Mutations in a nanobody designed against Tudor domain-containing protein 7

The target was Tudor domain-containing protein 7, with this sequence: ENLYFQGMLEGDLVSKMLRAVLQSHKNGVALPRLQGEYRSLTGDWIPFKQLGFPTLEAYLRSVPAVVRIETSRSGEITCYAMACTETAR

The starting nanobody, numbered sequentially along its chain, was: QVQLVQSGGGLVQAGGSLRLSCAASVRDFIILSMGWYRQAPGKQRELVADIFLRGSTKYADSGKGRFTISRDNAKNTVYLQMNRLKPEDTAVYYCHAKLLGDFVFTAWGQGTQVTVSS

The two are predicted to dock like this:
Amino acid sequence: ENLYFQGMLEGDLVSKMLRAVLQSHKNGVALPRLQGEYRSLTGDWIPFKQLGFPTLEAYLRSVPAVVRIETSRSGEITCYAMACTETAR
Amino acid sequence: QVQLVQSGGGLVQAGGSLRLSCAASVRDFIILSMGWYRQAPGKQRELVADIFLRGSTKYADSGKGRFTISRDNAKNTVYLQMNRLKPEDTAVYYCHAKLLGDFVFTAWGQGTQVTVSS
């Protein structure tokens, strides 16, 4: 069953807000800080369980068009906005 | 495009109340949050209160317990009820909105003076 908000599916809205969070942090957002940054912008947590994912990381890996994940040599995960084809050029 | 029109404000004695309003005229954008900042002479602009898309609120410590932010979604209008005003609340109050189009940007209202006399 799909949930609509302002004429938009819940998952699409979350994806737009996630993109907005990441775009406002050009140096990336460490995975442990991502929920805090998302809440700071939107007032809510990323609802990954409602979207059908057991973990935040699983959700993020399901939306590679929105988020690019990088792992440092020390194993730290950082999230970046994924540029669309038009903006990447 | 986006316009924030403020109303309310003015001169009030300490202990009094004021209600500020800010109406957003917005097309083709998602309003992520709306709220109020204030700036007193010689000070930096500081957050007063925010209300977010799904209704959660955030208040600065300086007005917590005395100020209440609320929203009428049908009119894209936010209100700031300010009670038990103190001379320290004297400032220009700016409505703001965070908007999502292709990217996030902030729109500001014109500002309104609030003066609290002792």

All the complexes were computer models, so the structures and binding outcomes alike were predicted rather than measured.

1. We assessed L32I, and the binder was predicted to outperform the starting design. In CDR1, leucine had rested against the target's M17 and L41, and isoleucine kept the same partners. The contacts alone therefore did not explain the gain, though branching closer to the backbone may have suited this nonpolar patch better. With L32I, we had a new template, meaning the best design so far and the basis for the next variant.

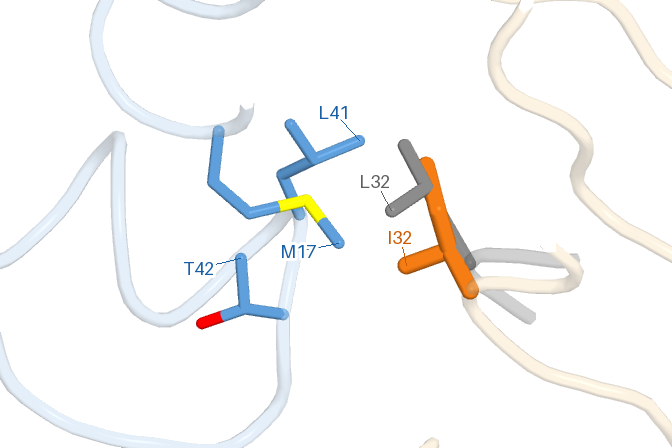
L32I beside target residues M17, L41 and T42, with the old side chain in gray, the new one in orange and the target's residues in blue. Here and below, any dashes link polar atoms that lie close in one sampled model; the text follows the consensus of the predictions, so the two can differ.

2. For F52Y in CDR2, the predicted binding verdict was steady. Both rings lay against T42 and G43 of the target, where a helix gives way to a loop. The added hydroxyl seemed to be tolerated without finding anything useful to do, and the template kept F52.

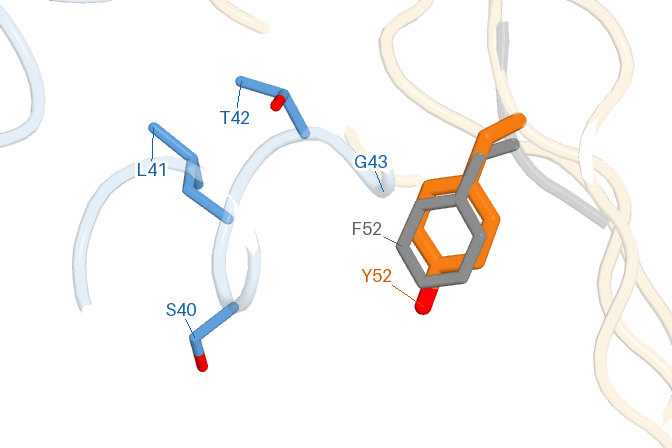
F52Y with target residues S40, L41, T42 and G43.

3. Computationally, the binder carrying V104E bound less favorably than the template. This CDR3 valine had leaned on the target's L41, and with glutamate the model could not place the binder reliably. A leucine side chain offers a carboxylate nothing to make up for lost water, which was a likely source of the penalty. V104 stayed.

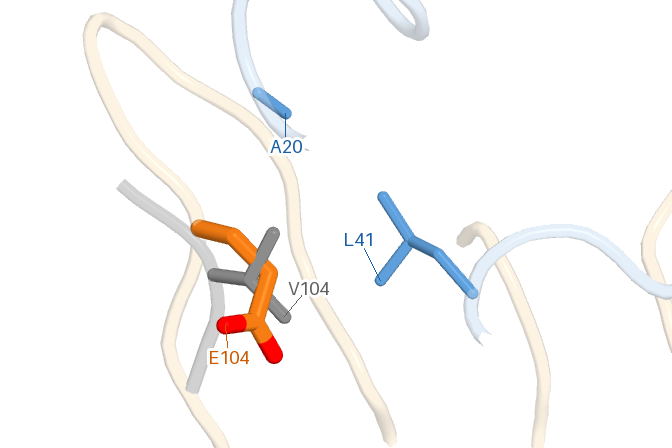
V104E with target residues A20 and L41.

4. Within the binder, F52Q sharply decreased the predicted affinity. Phenylalanine had covered the target's T42 and G43, whereas the glutamine variant had no dependable bound arrangement. Since tyrosine had been accepted here, the position seemed to need a broad, flat ring that a flexible amide could not replace. We kept F52.

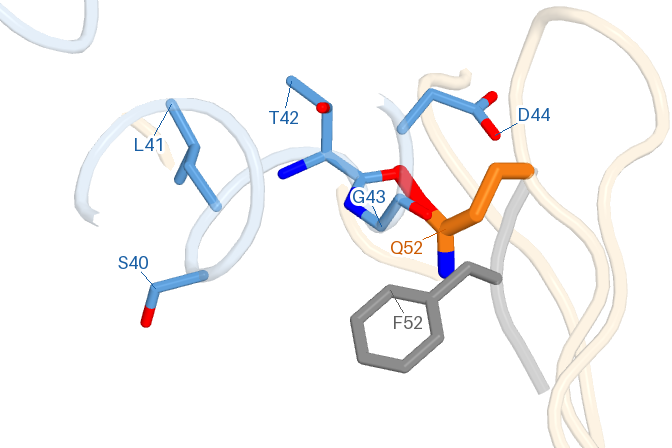
F52Q with target residues S40 through D44.

5. We assessed L100D, and the binder was predicted to perform like the template. In CDR3, leucine had touched the target's K16. Aspartate formed a salt bridge with that lysine and also met M17, while the binder's I30 gained contact with K16. Why did that bring no benefit? Perhaps the cost of stripping water from the charges canceled their attraction. The template retained L100.

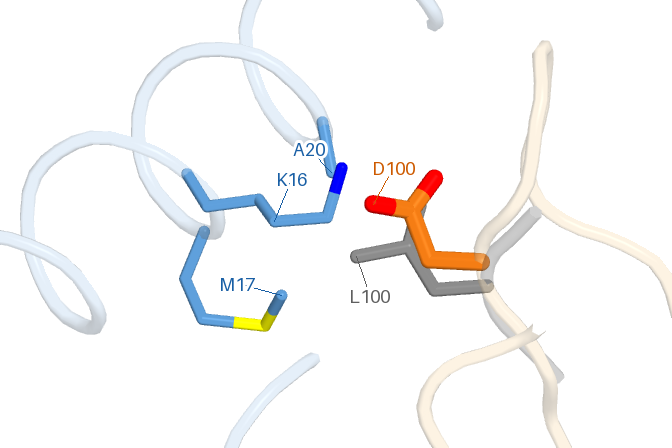
L100D with target residues K16, M17 and A20.

6. For R54F in CDR2, the computed verdict was improved binding. Arginine had formed a salt bridge with the target's E10 and lain against D44. Phenylalanine gave up the bridge, stayed against D44 and reached the target's L13. Elsewhere, the binder's I30 gained contact with K16 and M17, and its L53 with M17. Despite the nearby acids, this site apparently gained more from nonpolar packing than from a matching charge. R54F joined L32I in the template.

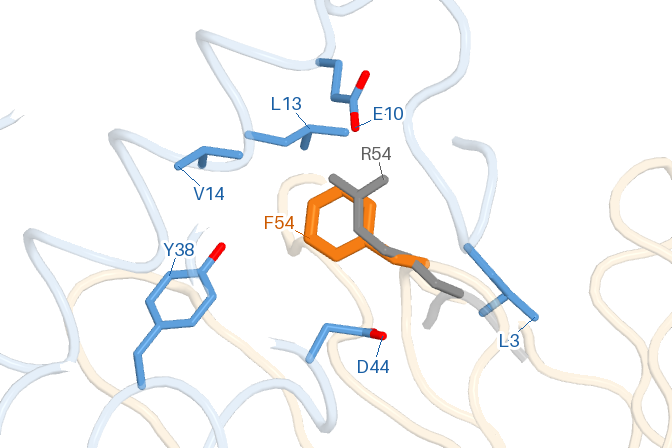
R54F with target residues L3, E10, L13, V14, Y38 and D44.

7. In the model, the binder carrying F29L bound comparably to the template. Neither phenylalanine nor leucine at this CDR1 position made lasting contact with the target, so losing the ring presumably took little from the interface. F29 remained.

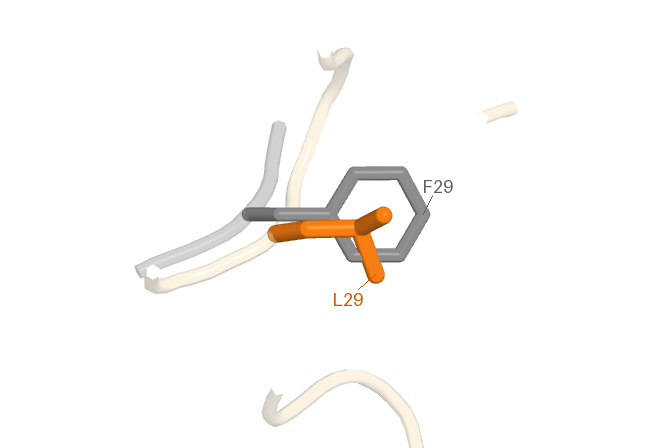
F29L, with no target residue near enough to be drawn.

8. Within CDR2, G55K decreased the binder's predicted affinity. Glycine had only grazed the target's D44, and lysine did no more, forming no salt bridge. The losses appeared on either side: the binder's F54 lost contact with the target's L13, and its S56 lost a hydrogen bond to D44. Glycine can adopt backbone angles that are difficult for other residues, so replacing it may have shifted the loop. We kept G55.

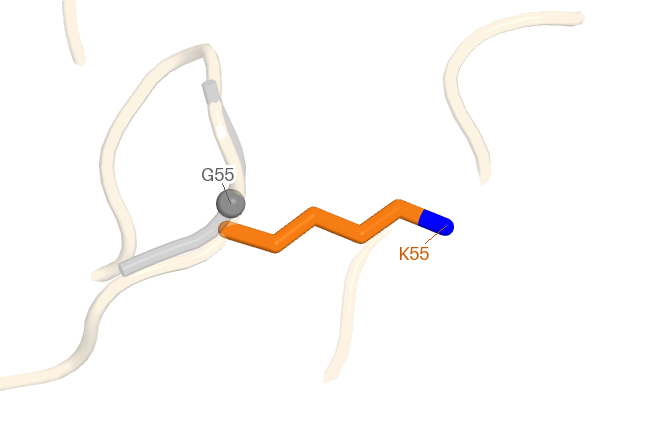
G55K, with no target residue close enough to appear.

9. We assessed L100R, and the binder was predicted to underperform the template by a wide margin. In the current template, L100 sat against K16, M17 and A20 on a target helix. With arginine, the binder's placement became uncertain. The compact, negative aspartate had been tolerated earlier, so arginine's length, its positive charge beside K16, or both could have been responsible. L100 stayed.

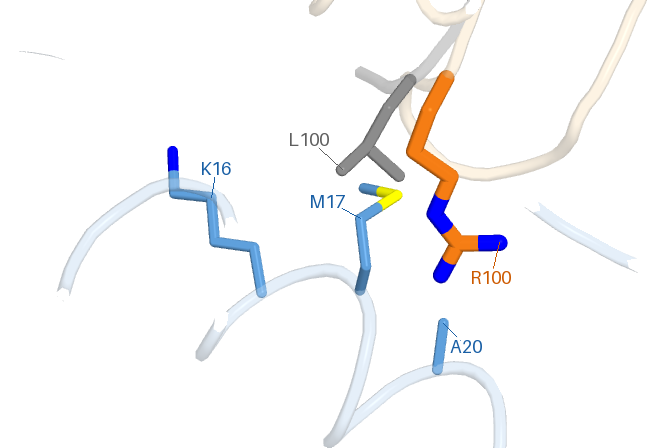
L100R with target residues K16, M17 and A20.

10. For D28L in CDR1, the modeled verdict was unchanged binding. Aspartate had no persistent contact with the target, and leucine acquired none. Extra hydrophobic surface seemed to be of little use when it had nothing to rest against, and the template kept D28.

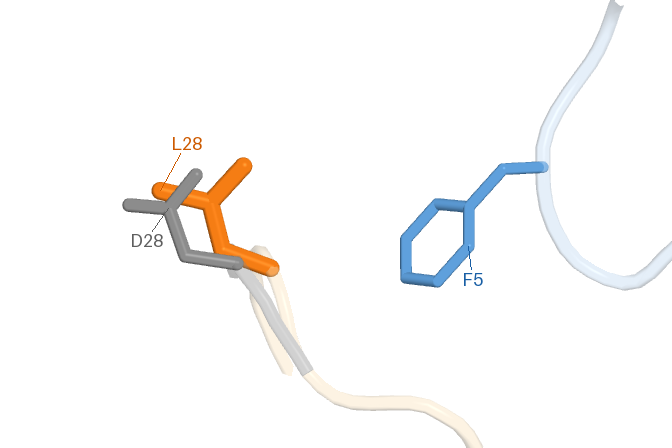
D28L with target residue F5.

11. Computationally, the binder carrying I31R bound far more favorably than the template. This CDR1 isoleucine had made no consistent contact with the target. Arginine lay against the target's Q6 and formed a backbone hydrogen bond with it, while the binder's neighboring I30 gained contact with the target's M8. No salt bridge appeared, so the benefit may have come from seating CDR1 against this target loop more than from the charge itself. I31R was carried forward alongside L32I and R54F.

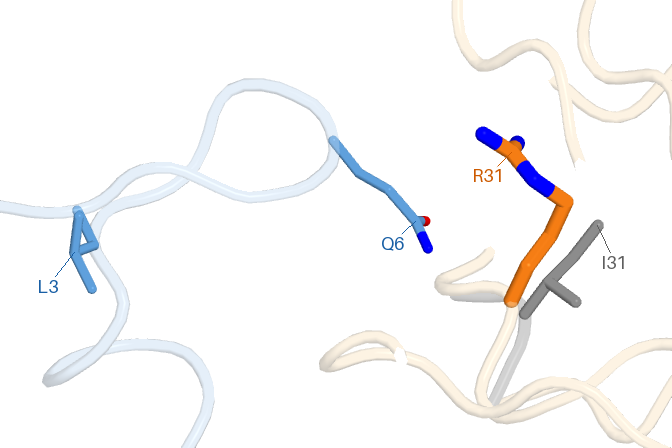
I31R with target residues L3 and Q6.

12. Within CDR2, G55I greatly decreased the expected affinity. Glycine had just brushed the target's D44, and the isoleucine variant yielded no trustworthy complex. Now a charged side chain and a nonpolar one had both been penalized here, which suggested that the loop depended on glycine's small size or backbone freedom. G55 remained.

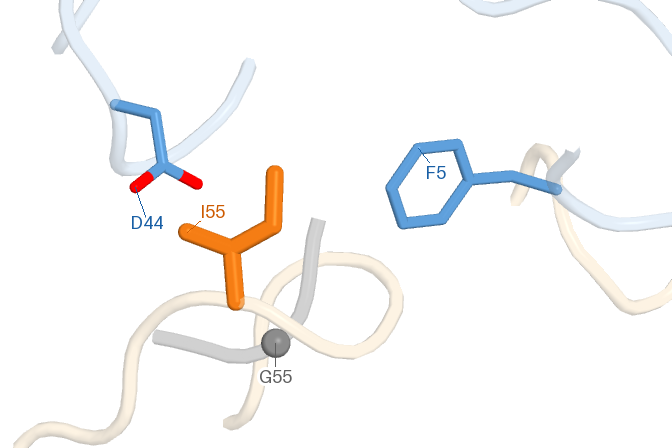
G55I laid onto the earlier design's pose, with target residues F5 and D44.

13. We assessed L100F, and the binder was predicted to fall far short of the template. Leucine had fitted against the target's K16, M17 and A20, but with phenylalanine the model found no convincing way to dock the binder. The ring was uncharged, so repulsion from K16 could not explain this loss. Taken with the arginine and aspartate results, it pointed to limited room against the helix. We kept L100.

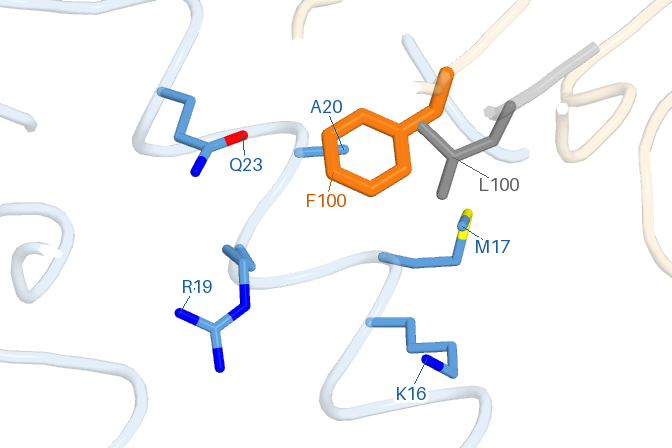
L100F with target residues K16, M17, R19, A20 and Q23.

14. For K98L in CDR3, the predicted verdict was steady binding. Lysine had made only glancing contact with the target's S40 and L41, and leucine merely skimmed L41. The charge at this position appeared dispensable, but the nonpolar replacement added no substantial packing. The template retained K98.

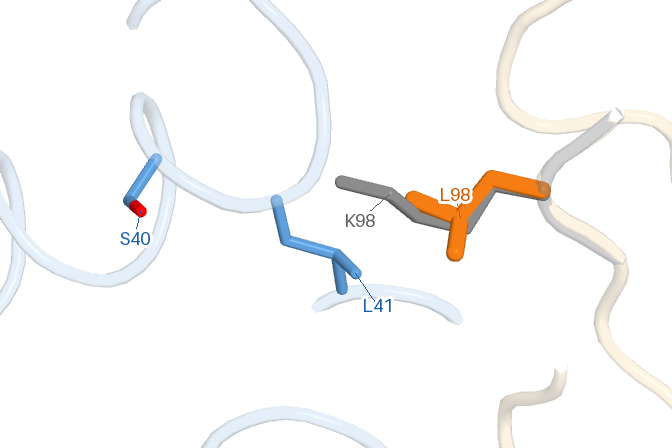
K98L with target residues S40 and L41.

15. In the model, the binder carrying I32Q bound far less favorably than the template. Isoleucine had nestled against the target's M17 and L41, and glutamine left the binding arrangement unresolved. Both leucine and isoleucine had engaged this patch, so the likely problem was a polar amide placed between nonpolar side chains with no hydrogen-bonding partner. I32 stayed.

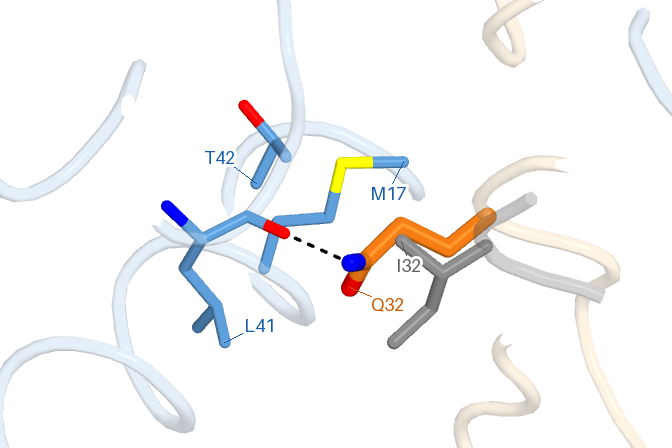
I32Q with target residues M17, L41 and T42.

16. Within CDR3, K98R sharply decreased the predicted affinity. Lysine had scarcely met the target's S40 and L41, whereas arginine formed a hydrogen bond to the S40 backbone and pressed against L41. Those contacts looked helpful and did not account for the result. Since lysine and leucine had both been accepted, one possibility was that the bulky guanidinium group was costly to fit and partly bury there. We kept K98.

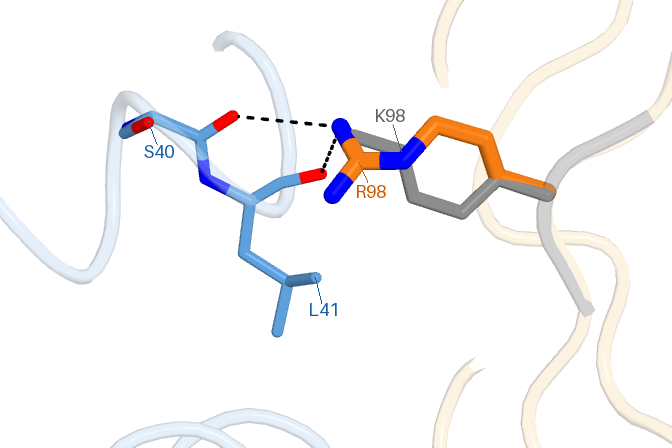
K98R with target residues S40 and L41.

17. We assessed F54Y, and the binder was predicted to perform far below the template. In the template, F54 lay among the target's F5, E10, L13 and D44. Tyrosine kept its contacts with F5, E10 and D44 but lost L13, which arginine had also failed to reach. The hydroxyl may have been hard to accommodate, moving the ring away from that leucine. The same substitution had been harmless at binder position 52, but this site appeared more selective. F54 remained.

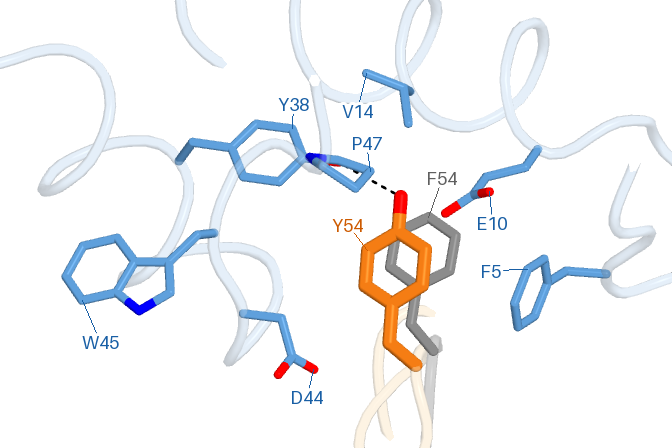
F54Y with target residues F5, E10, V14, Y38, D44, W45 and P47.

The best design overall combined I31R, L32I and R54F. It was predicted to bind far better than the starting nanobody, and its interface was modeled with confidence.

Its sequence was: QVQLVQSGGGLVQAGGSLRLSCAASVRDFIRISMGWYRQAPGKQRELVADIFLFGSTKYADSGKGRFTISRDNAKNTVYLQMNRLKPEDTAVYYCHAKLLGDFVFTAWGQGTQVTVSS

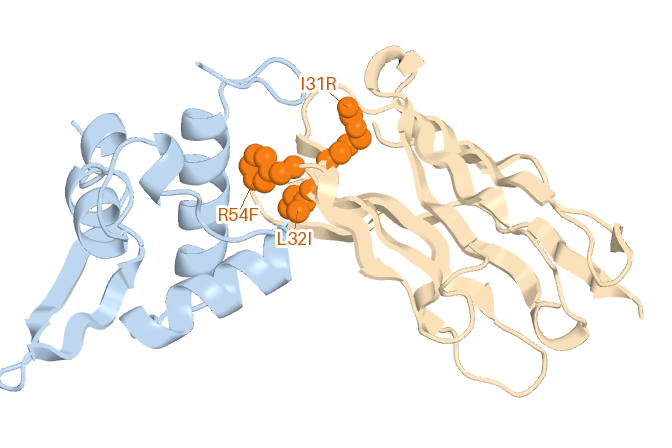
The whole final complex, with the target in pale blue, the binder in pale orange and the side chains that differ from the start as orange spheres.

So what did this target want from a binder? The predictions favored nonpolar side chains of the right shape over the target's L13, M17 and L41. At binder position 32, isoleucine was preferred against M17 and L41. At 54, it was phenylalanine, which reached L13 and fared better than either arginine or tyrosine. Position 52 accepted phenylalanine or tyrosine over T42 and G43, and valine at 104 suited L41. Position 100 favored a modest size against the helix bearing K16, with leucine and aspartate performing alike when compared. The binder's I30 and L53 also lay against L13 and M17, although neither was varied.

The favored polar contacts involved the target's loops. Arginine at binder position 31 engaged Q6 and gave the only large predicted gain from a single mutation. The binder's S56, also never varied, formed hydrogen bonds to the G43 backbone and to D44, and glycine at 55 appeared to keep it and F54 in place. Positions 28 and 29 made no lasting contact and gained nothing from leucine, and neither did the peripheral position 98.

The predictions argued against glutamine at 32 or 52, glutamate at 104, arginine or phenylalanine at 100, arginine at 98, tyrosine at 54, and lysine or isoleucine in place of G55. A new salt bridge or hydrogen bond was not enough to improve a design. The models favored closely fitted nonpolar packing, supported by polar contacts to the loops at either side.